Side-chain changes in a minibinder against the ribonuclease P protein component

The target was the ribonuclease P protein component from Candidatus Cloacimonadota: MVRWITSHAEYTEFRNPDFYFRTANFYVPVLIRIGEAALGITNSRRIGNAVRRNLLKRRIKAWIHQNEGQIPDGFKLVLVSKSGAGQLSWQDLCNQLSTLCSMLQKRATS

The starting design was a 74-residue minibinder: DPELEEAIKNFVEFMKEELSPKEWEMFKEAFAEFLKEKAKLESDGDKQELFIEFRINFVQRIIREFKREARRNQ

Here is the predicted structure of the unmutated complex.
Amino acid sequence: MVRWITSHAEYTEFRNPDFYFRTANFYVPVLIRIGEAALGITNSRRIGNAVRRNLLKRRIKAWIHQNEGQIPDGFKLVLVSKSGAGQLSWQDLCNQLSTLCSMLQKRATS
Amino acid sequence: DPELEEAIKNFVEFMKEELSPKEWEMFKEAFAEFLKEKAKLESDGDKQELFIEFRINFVQRIIREFKREARRNQ
């Protein structure tokens, strides 16, 4: 089960990440923490209007709910949307999220 | 690298406060091995990466142990 990050204080922990990933449309700071996986979403106004930002957020959450087993425990991460994220097709979004999970799983099994 | 050394110190302090006595003994053993391997490295970048890997590996070990104990208690 993935816990959602909601508090401002928890989001500020990511100013000094332990490491990060990049995909074409996301910057993903990661923190190493004992416990269940936790995930946050930051959608900047640069990616589009409120409708676009809310749609992206809903799509990310839907994918995560369908794929919770792909996110290993022991990490907290934030998906920070970058330029172009608001225009992603569903397929391209899923591909980037799947790639992110694969990279994170590789770090977890080393 | 003074930043790395401070980060290592801070991590050790956090683990001492967060871990059970049994987990702390596991940590001390793993940390000694980490220090031994760090001493073999020349590059500050390699030492920093080793520290990331050490933290991931130890946290994953604790999580695996917690899950294993939970199954025994079912």

The site centered on a hydrophobic patch formed by target strand residues F19, I32 and F75 and loop residue I34, bordered by the charged D18, R33, D73 and R107. The binder laid helix 3 across this patch, while helix 1 reached target I34. Every gain, loss or lack of effect described here, like every structure, was computed rather than measured. Each candidate was made from, and compared with, the best design so far, called the baseline.

1. The first candidate combined R55->N and V59->M in helix 3. Binder R55 had formed a salt bridge with target D18 and rested against I32, while V59 had touched target I32 and I34. Predicted affinity decreased sharply, and the starting design remained the baseline. No reliable binding pose emerged. Either the removal of the charge or crowding by the longer methionine could have been responsible.

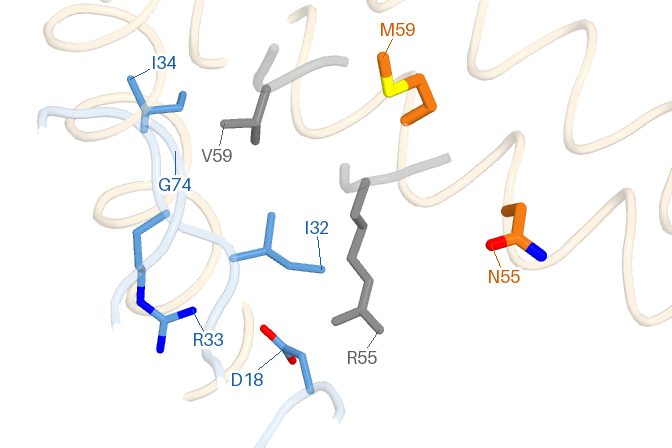
R55->N and V59->M are overlaid on the earlier design's pose near target D18, I32 and I34, with old side chains in gray, new ones in orange and target residues in blue. Here and below, any dashes link polar atoms that lie close in one sampled model; some don't hold up in repeat predictions, and the text doesn't count them.

2. E49->A removed the helix 3 glutamate that paired with target R107, and V59->Y replaced the valine lying against target I32 and I34. The pair ranked far lower than the baseline. The binder could not be placed with confidence, so a missing salt bridge and an oversized ring were both possible causes.

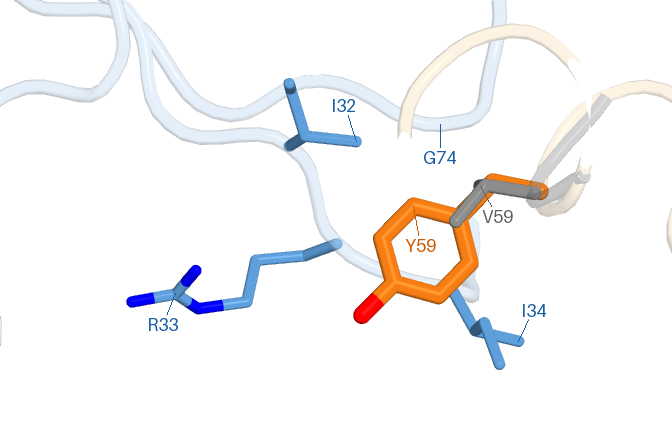
V59->Y is superimposed on the earlier pose beside target I32 and I34.

3. Q60->E altered a single helix 3 residue, which had hydrogen-bonded to the backbone of target D73. The result was a large predicted loss, with no dependable pose. Glutamate has nearly the shape of glutamine but cannot donate a hydrogen bond, and its charge may also have repelled target D73.

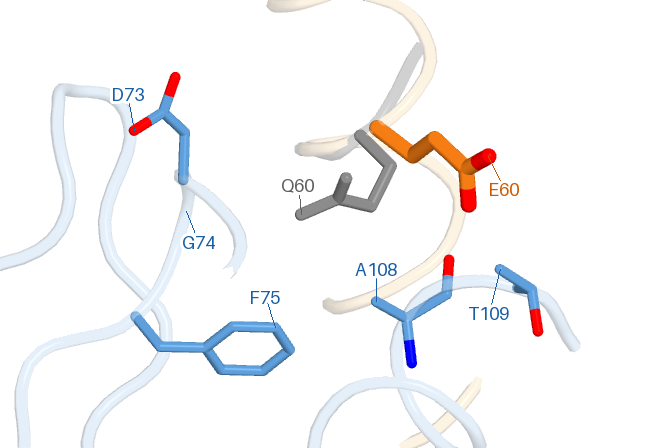
Q60->E is laid onto the earlier pose near target D73, G74 and A108.

4. I52->F and E53->D changed neighbors in helix 3. Binder I52 had contacted target F19, and E53 had made a salt bridge to target R107 and a hydrogen bond to S110. This candidate was predicted to bind far worse. D53 kept both polar contacts, F52 touched target F19 and R107, and binder F14 met target R33, but binder I56 lost target F19. The larger ring may have disturbed the central packing, although neither change was tested alone.

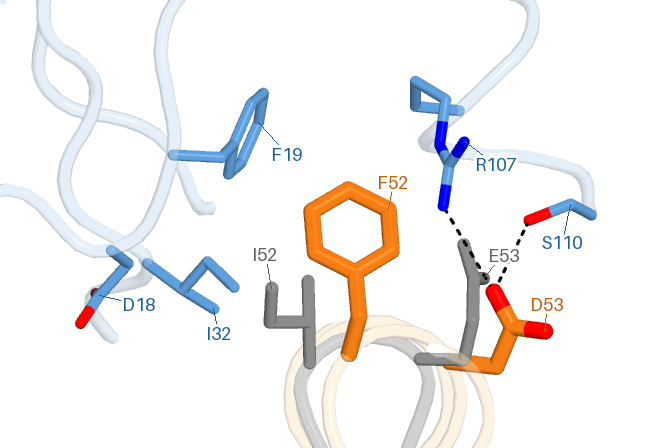
I52->F and E53->D are shown with target F19, R107 and S110.

5. E49->M and Q60->S replaced the binder's partners for target R107 and the D73 backbone, respectively. Together they were expected to reduce affinity greatly. No trustworthy complex was obtained, but methionine cannot form a salt bridge, and serine was perhaps too short to reach the backbone that glutamine had bonded.

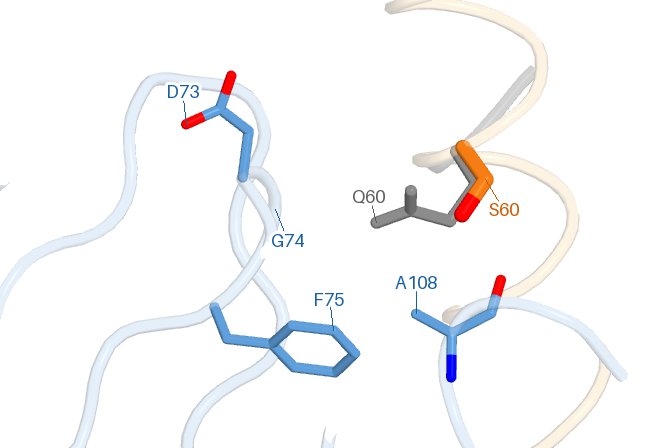
Q60->S is placed on the earlier pose alongside target D73, G74 and F75.

6. I56->F changed the middle of helix 3, where isoleucine had nestled among target F19, I32, F75 and R107. Predicted affinity fell steeply, and the binding geometry became uncertain. Because both side chains are hydrophobic, shape was the likely problem: a broad, rigid ring may not have fitted the space that held isoleucine.

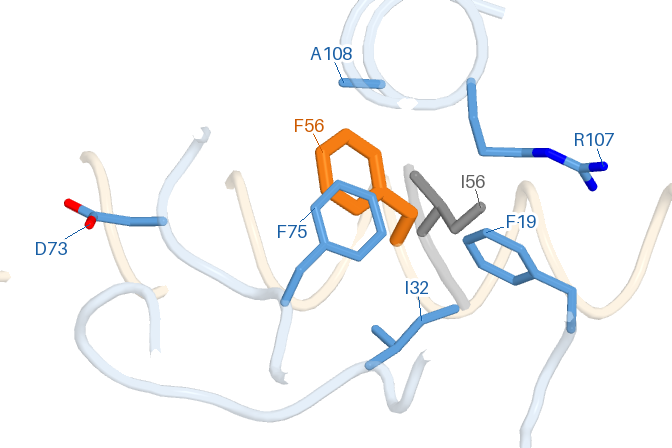
I56->F appears among target F19, I32, F75 and R107.

7. E49->K reversed the charge facing target R107, while V59->A shortened the side chain resting on target I32 and I34. A large predicted loss followed. K49 found no lasting partner, and A59 only grazed the two isoleucines. Binder M15 also lost target I34, and binder R55 lay near the like-charged target R33. Thinner packing and poorer charge pairing probably both contributed.

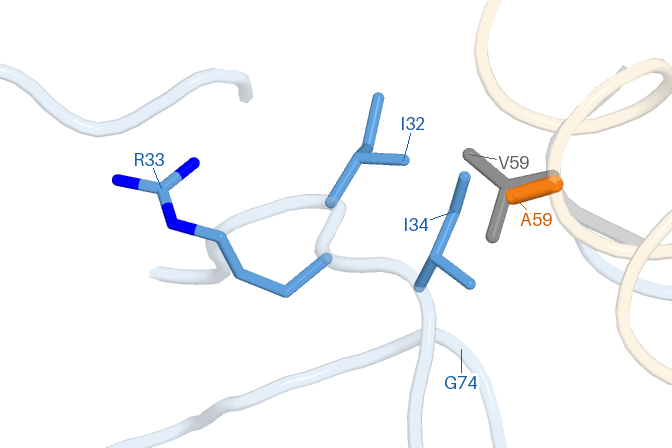
V59->A is shown beside target I32 and I34.

8. E53->G removed the side chain that bonded to target R107 and S110, and I63->H replaced a helix 3 residue lying against target D73. The candidate ranked far lower. G53 made no persistent contact, whereas H63 touched target I34, G35 and D73 and hydrogen-bonded to the G35 backbone. Binder Q60 reached target A108, but binder K67 lost its salt bridge to target D73. The added contacts apparently did not offset those lost, and glycine may have destabilized the helix.

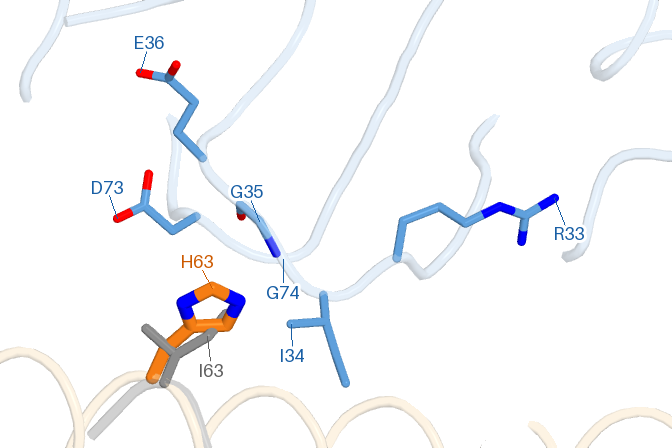
I63->H is drawn with target I34, G35 and D73.

9. E42->K changed a binder loop residue with no regular target contact, and Q60->N shortened the amide that bonded to the target D73 backbone. This pair was predicted to bind much worse. K42 likewise engaged nothing consistently, N60 bonded to the backbone of target A108 instead, and binder R55 added packing against target D18. The redirected hydrogen bond was a plausible cause, though an effect of the loop charge could not be excluded.

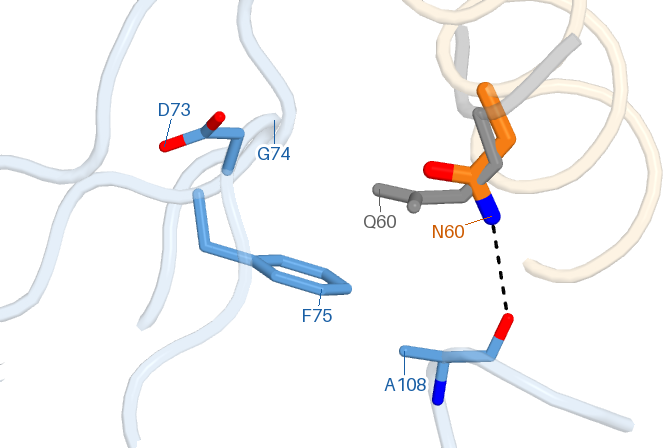
Q60->N is shown near target D73 and A108.

10. V59->L enlarged the residue touching target I32 and I34, and I63->T put a smaller, polar side chain where isoleucine had met target D73. Predicted affinity decreased greatly, and no pose could be assigned reliably. Methionine, tyrosine, alanine and leucine at binder position 59 had now all accompanied losses. This suggested a close fit for valine, although each had come with a second change.

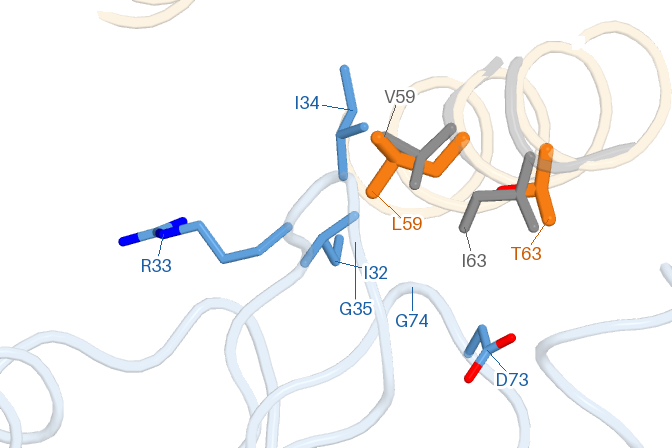
V59->L and I63->T are overlaid on the earlier pose by target I32, I34 and D73.

11. E49->Y replaced the salt-bridge partner of target R107, and I56->E replaced the isoleucine surrounded by target F19, I32, F75 and R107. The combination was expected to reduce affinity severely. Its placement on the target was unresolved. Burying a carboxylate among hydrophobic residues is usually costly, and the loss of the charge at position 49 may have added to that penalty.

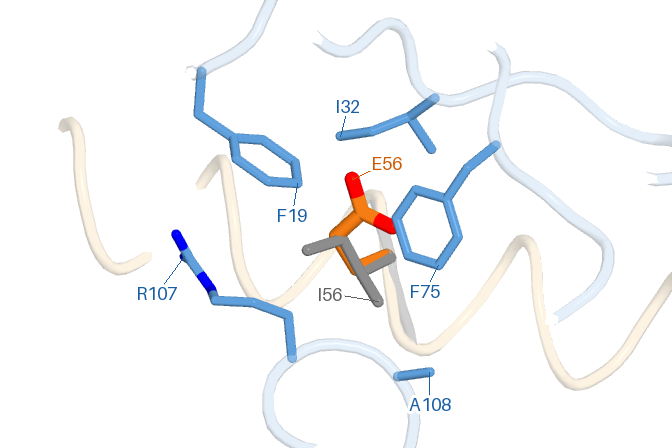
I56->E is superimposed on the earlier pose among target F19, I32 and F75.

12. I56->M put a flexible chain at the central contact with target F19, I32, F75 and R107, while Q60->K replaced the amide bonded to the target D73 backbone. The candidate ranked far lower, leaving the starting design as the baseline. With no credible pose to inspect, one could only infer that methionine lacked the branched shape of isoleucine or that lysine reproduced the hydrogen bond poorly.

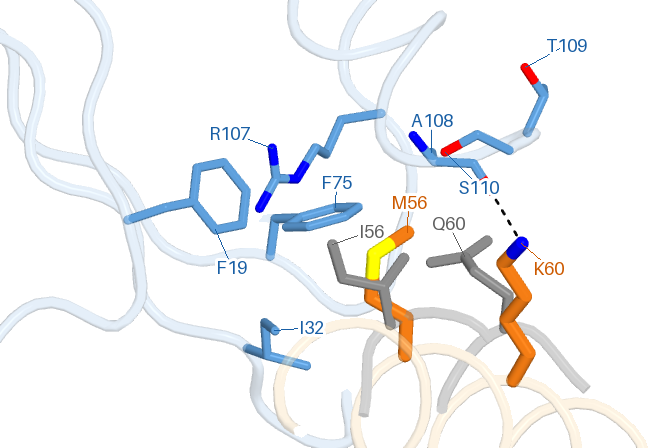
I56->M and Q60->K appear with target F19, I32, F75 and A108.

13. E53->M replaced the glutamate bonded to target R107 and S110, and I56->V trimmed the residue contacting target F19, I32, F75 and R107. Predicted affinity increased, and both changes entered the baseline. M53 lay against target S110, V56 retained target I32 and F75, and binder R55 gained packing with target D18. The salt bridge at position 53 was evidently dispensable here. Methionine favors helices and valine preserves branching, but the contacts did not clearly explain the gain or assign it to either change.

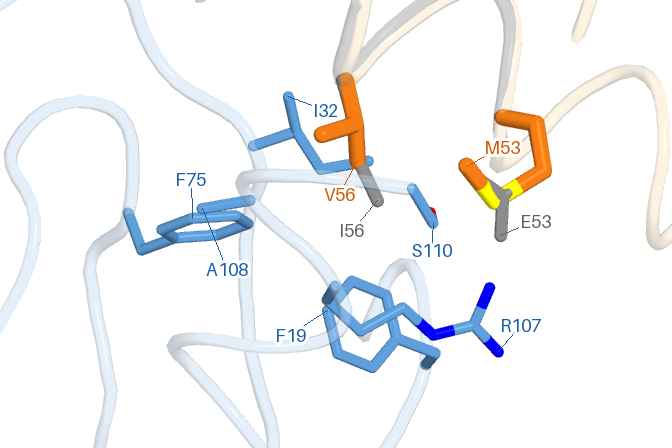
E53->M and I56->V are shown with target I32, F75, R107 and S110.

14. E49->M was then made alone, removing the glutamate that still paired with target R107. It produced a large predicted loss, so E49 was kept. Methionine made no sustained contact with the target. This isolated change pointed to the salt bridge as important, in agreement with every earlier candidate that had replaced E49.

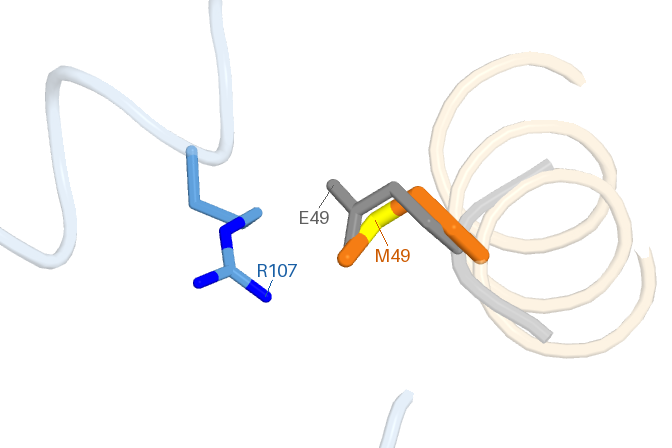
E49->M is drawn beside target R107.

15. F14->R changed a helix 1 residue whose ring lay against target R33 in the baseline. The candidate was predicted to bind better and became the new baseline. R14 still packed against target R33, now bringing two positive charges close together. Arginines can stack through their flat guanidinium groups, which might have made this tolerable, but the contacts alone did not account for the improvement.

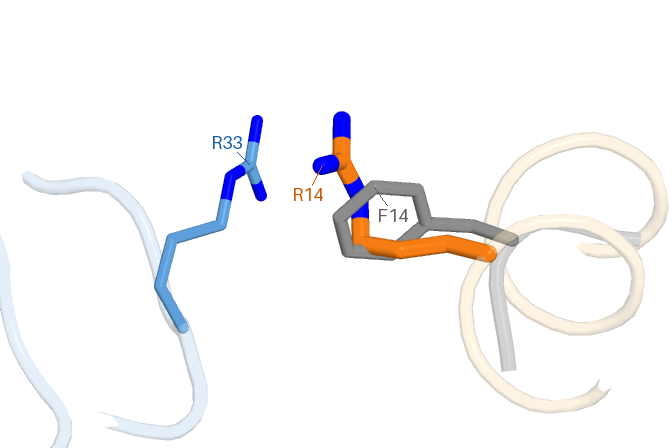
F14->R is shown next to target R33.

16. R14->Q and M15->Y altered adjacent helix 1 residues that had touched target R33 and I34, respectively. The candidate ranked lower, and neither change was retained. Q14 had no stable contact, and Y15 only brushed target I34. Binder V59 gained target G74, while R55 lost its packing against target D18. Looser contact from helix 1 was a reasonable explanation, though the two effects could not be separated.

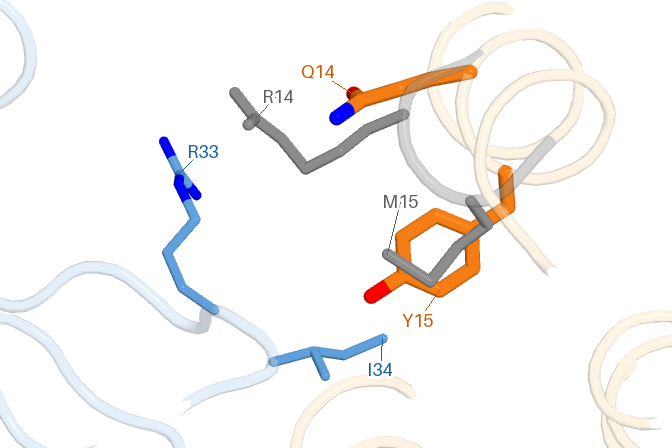
R14->Q and M15->Y appear with target R33 and I34.

17. V56->I restored isoleucine where valine had contacted target I32 and F75, and N57->R lengthened a helix 3 residue that had scarcely reached target S110. The pair was expected to enhance affinity and was carried forward. I56 touched target F19, I32, F75, R107 and A108, and R57 hydrogen-bonded to the target S110 backbone. Fuller packing, the new bond or both may have helped, so the gain in candidate 13 need not have come from valine.

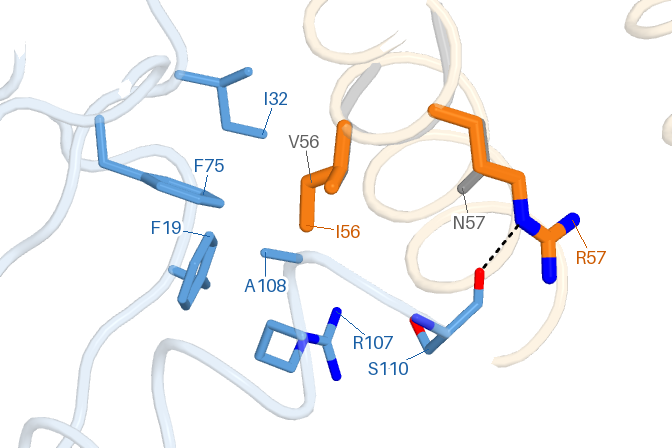
V56->I and N57->R are drawn with target F19, I32, F75 and S110.

18. I52->V shortened the helix 3 side chain resting on target F19. Predicted affinity was essentially unchanged, and the baseline kept I52. Valine still reached target F19, suggesting that the extra carbon of isoleucine contributed little there.

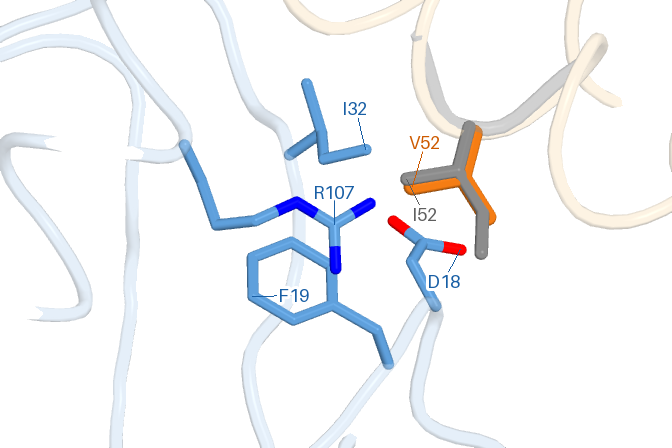
I52->V is shown near target F19 and I32.

The best design overall was candidate 17, which ranked far higher than the start. It carried F14->R, E53->M and N57->R, with position 56 returned to isoleucine, and its interface was predicted with confidence.

Its sequence was: DPELEEAIKNFVERMKEELSPKEWEMFKEAFAEFLKEKAKLESDGDKQELFIMFRIRFVQRIIREFKREARRNQ

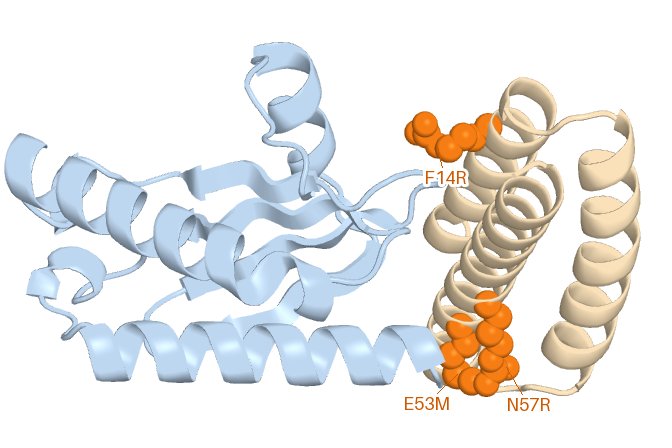
The whole final complex is shown with the target in pale blue, the binder in pale orange and the side chains that differ from the start as orange spheres.

Taken together, the predictions favored a helix presenting branched aliphatic side chains to the target's hydrophobic patch. Binder position 56, facing target F19, I32 and F75, accommodated isoleucine or valine, as did position 52 against target F19. Valine appeared best suited to position 59, beside target I32 and I34, although that evidence came only from paired changes. Binder M15 and I62 completed the cover over target I34, and binder I63 lay against target D73.

Around this core, the predictions favored specific polar partners. The clearest were a glutamate at binder position 49 for target R107 and a glutamine at position 60 for the target D73 backbone. The best design also kept salt bridges from binder R55 to target D18 and from binder K67 to target D73. Arginine was preferred to phenylalanine at position 14, despite the neighboring target R33, whereas binder M53 and R57 were each supported only as part of a pair.

The predictions weighed most directly against an aromatic ring at binder position 56, a negative charge at position 60 and the loss of the negative charge at position 49. Paired changes also argued, less conclusively, against burying a charge at position 56, resizing position 59 or replacing Q60 with a shorter or positively charged side chain.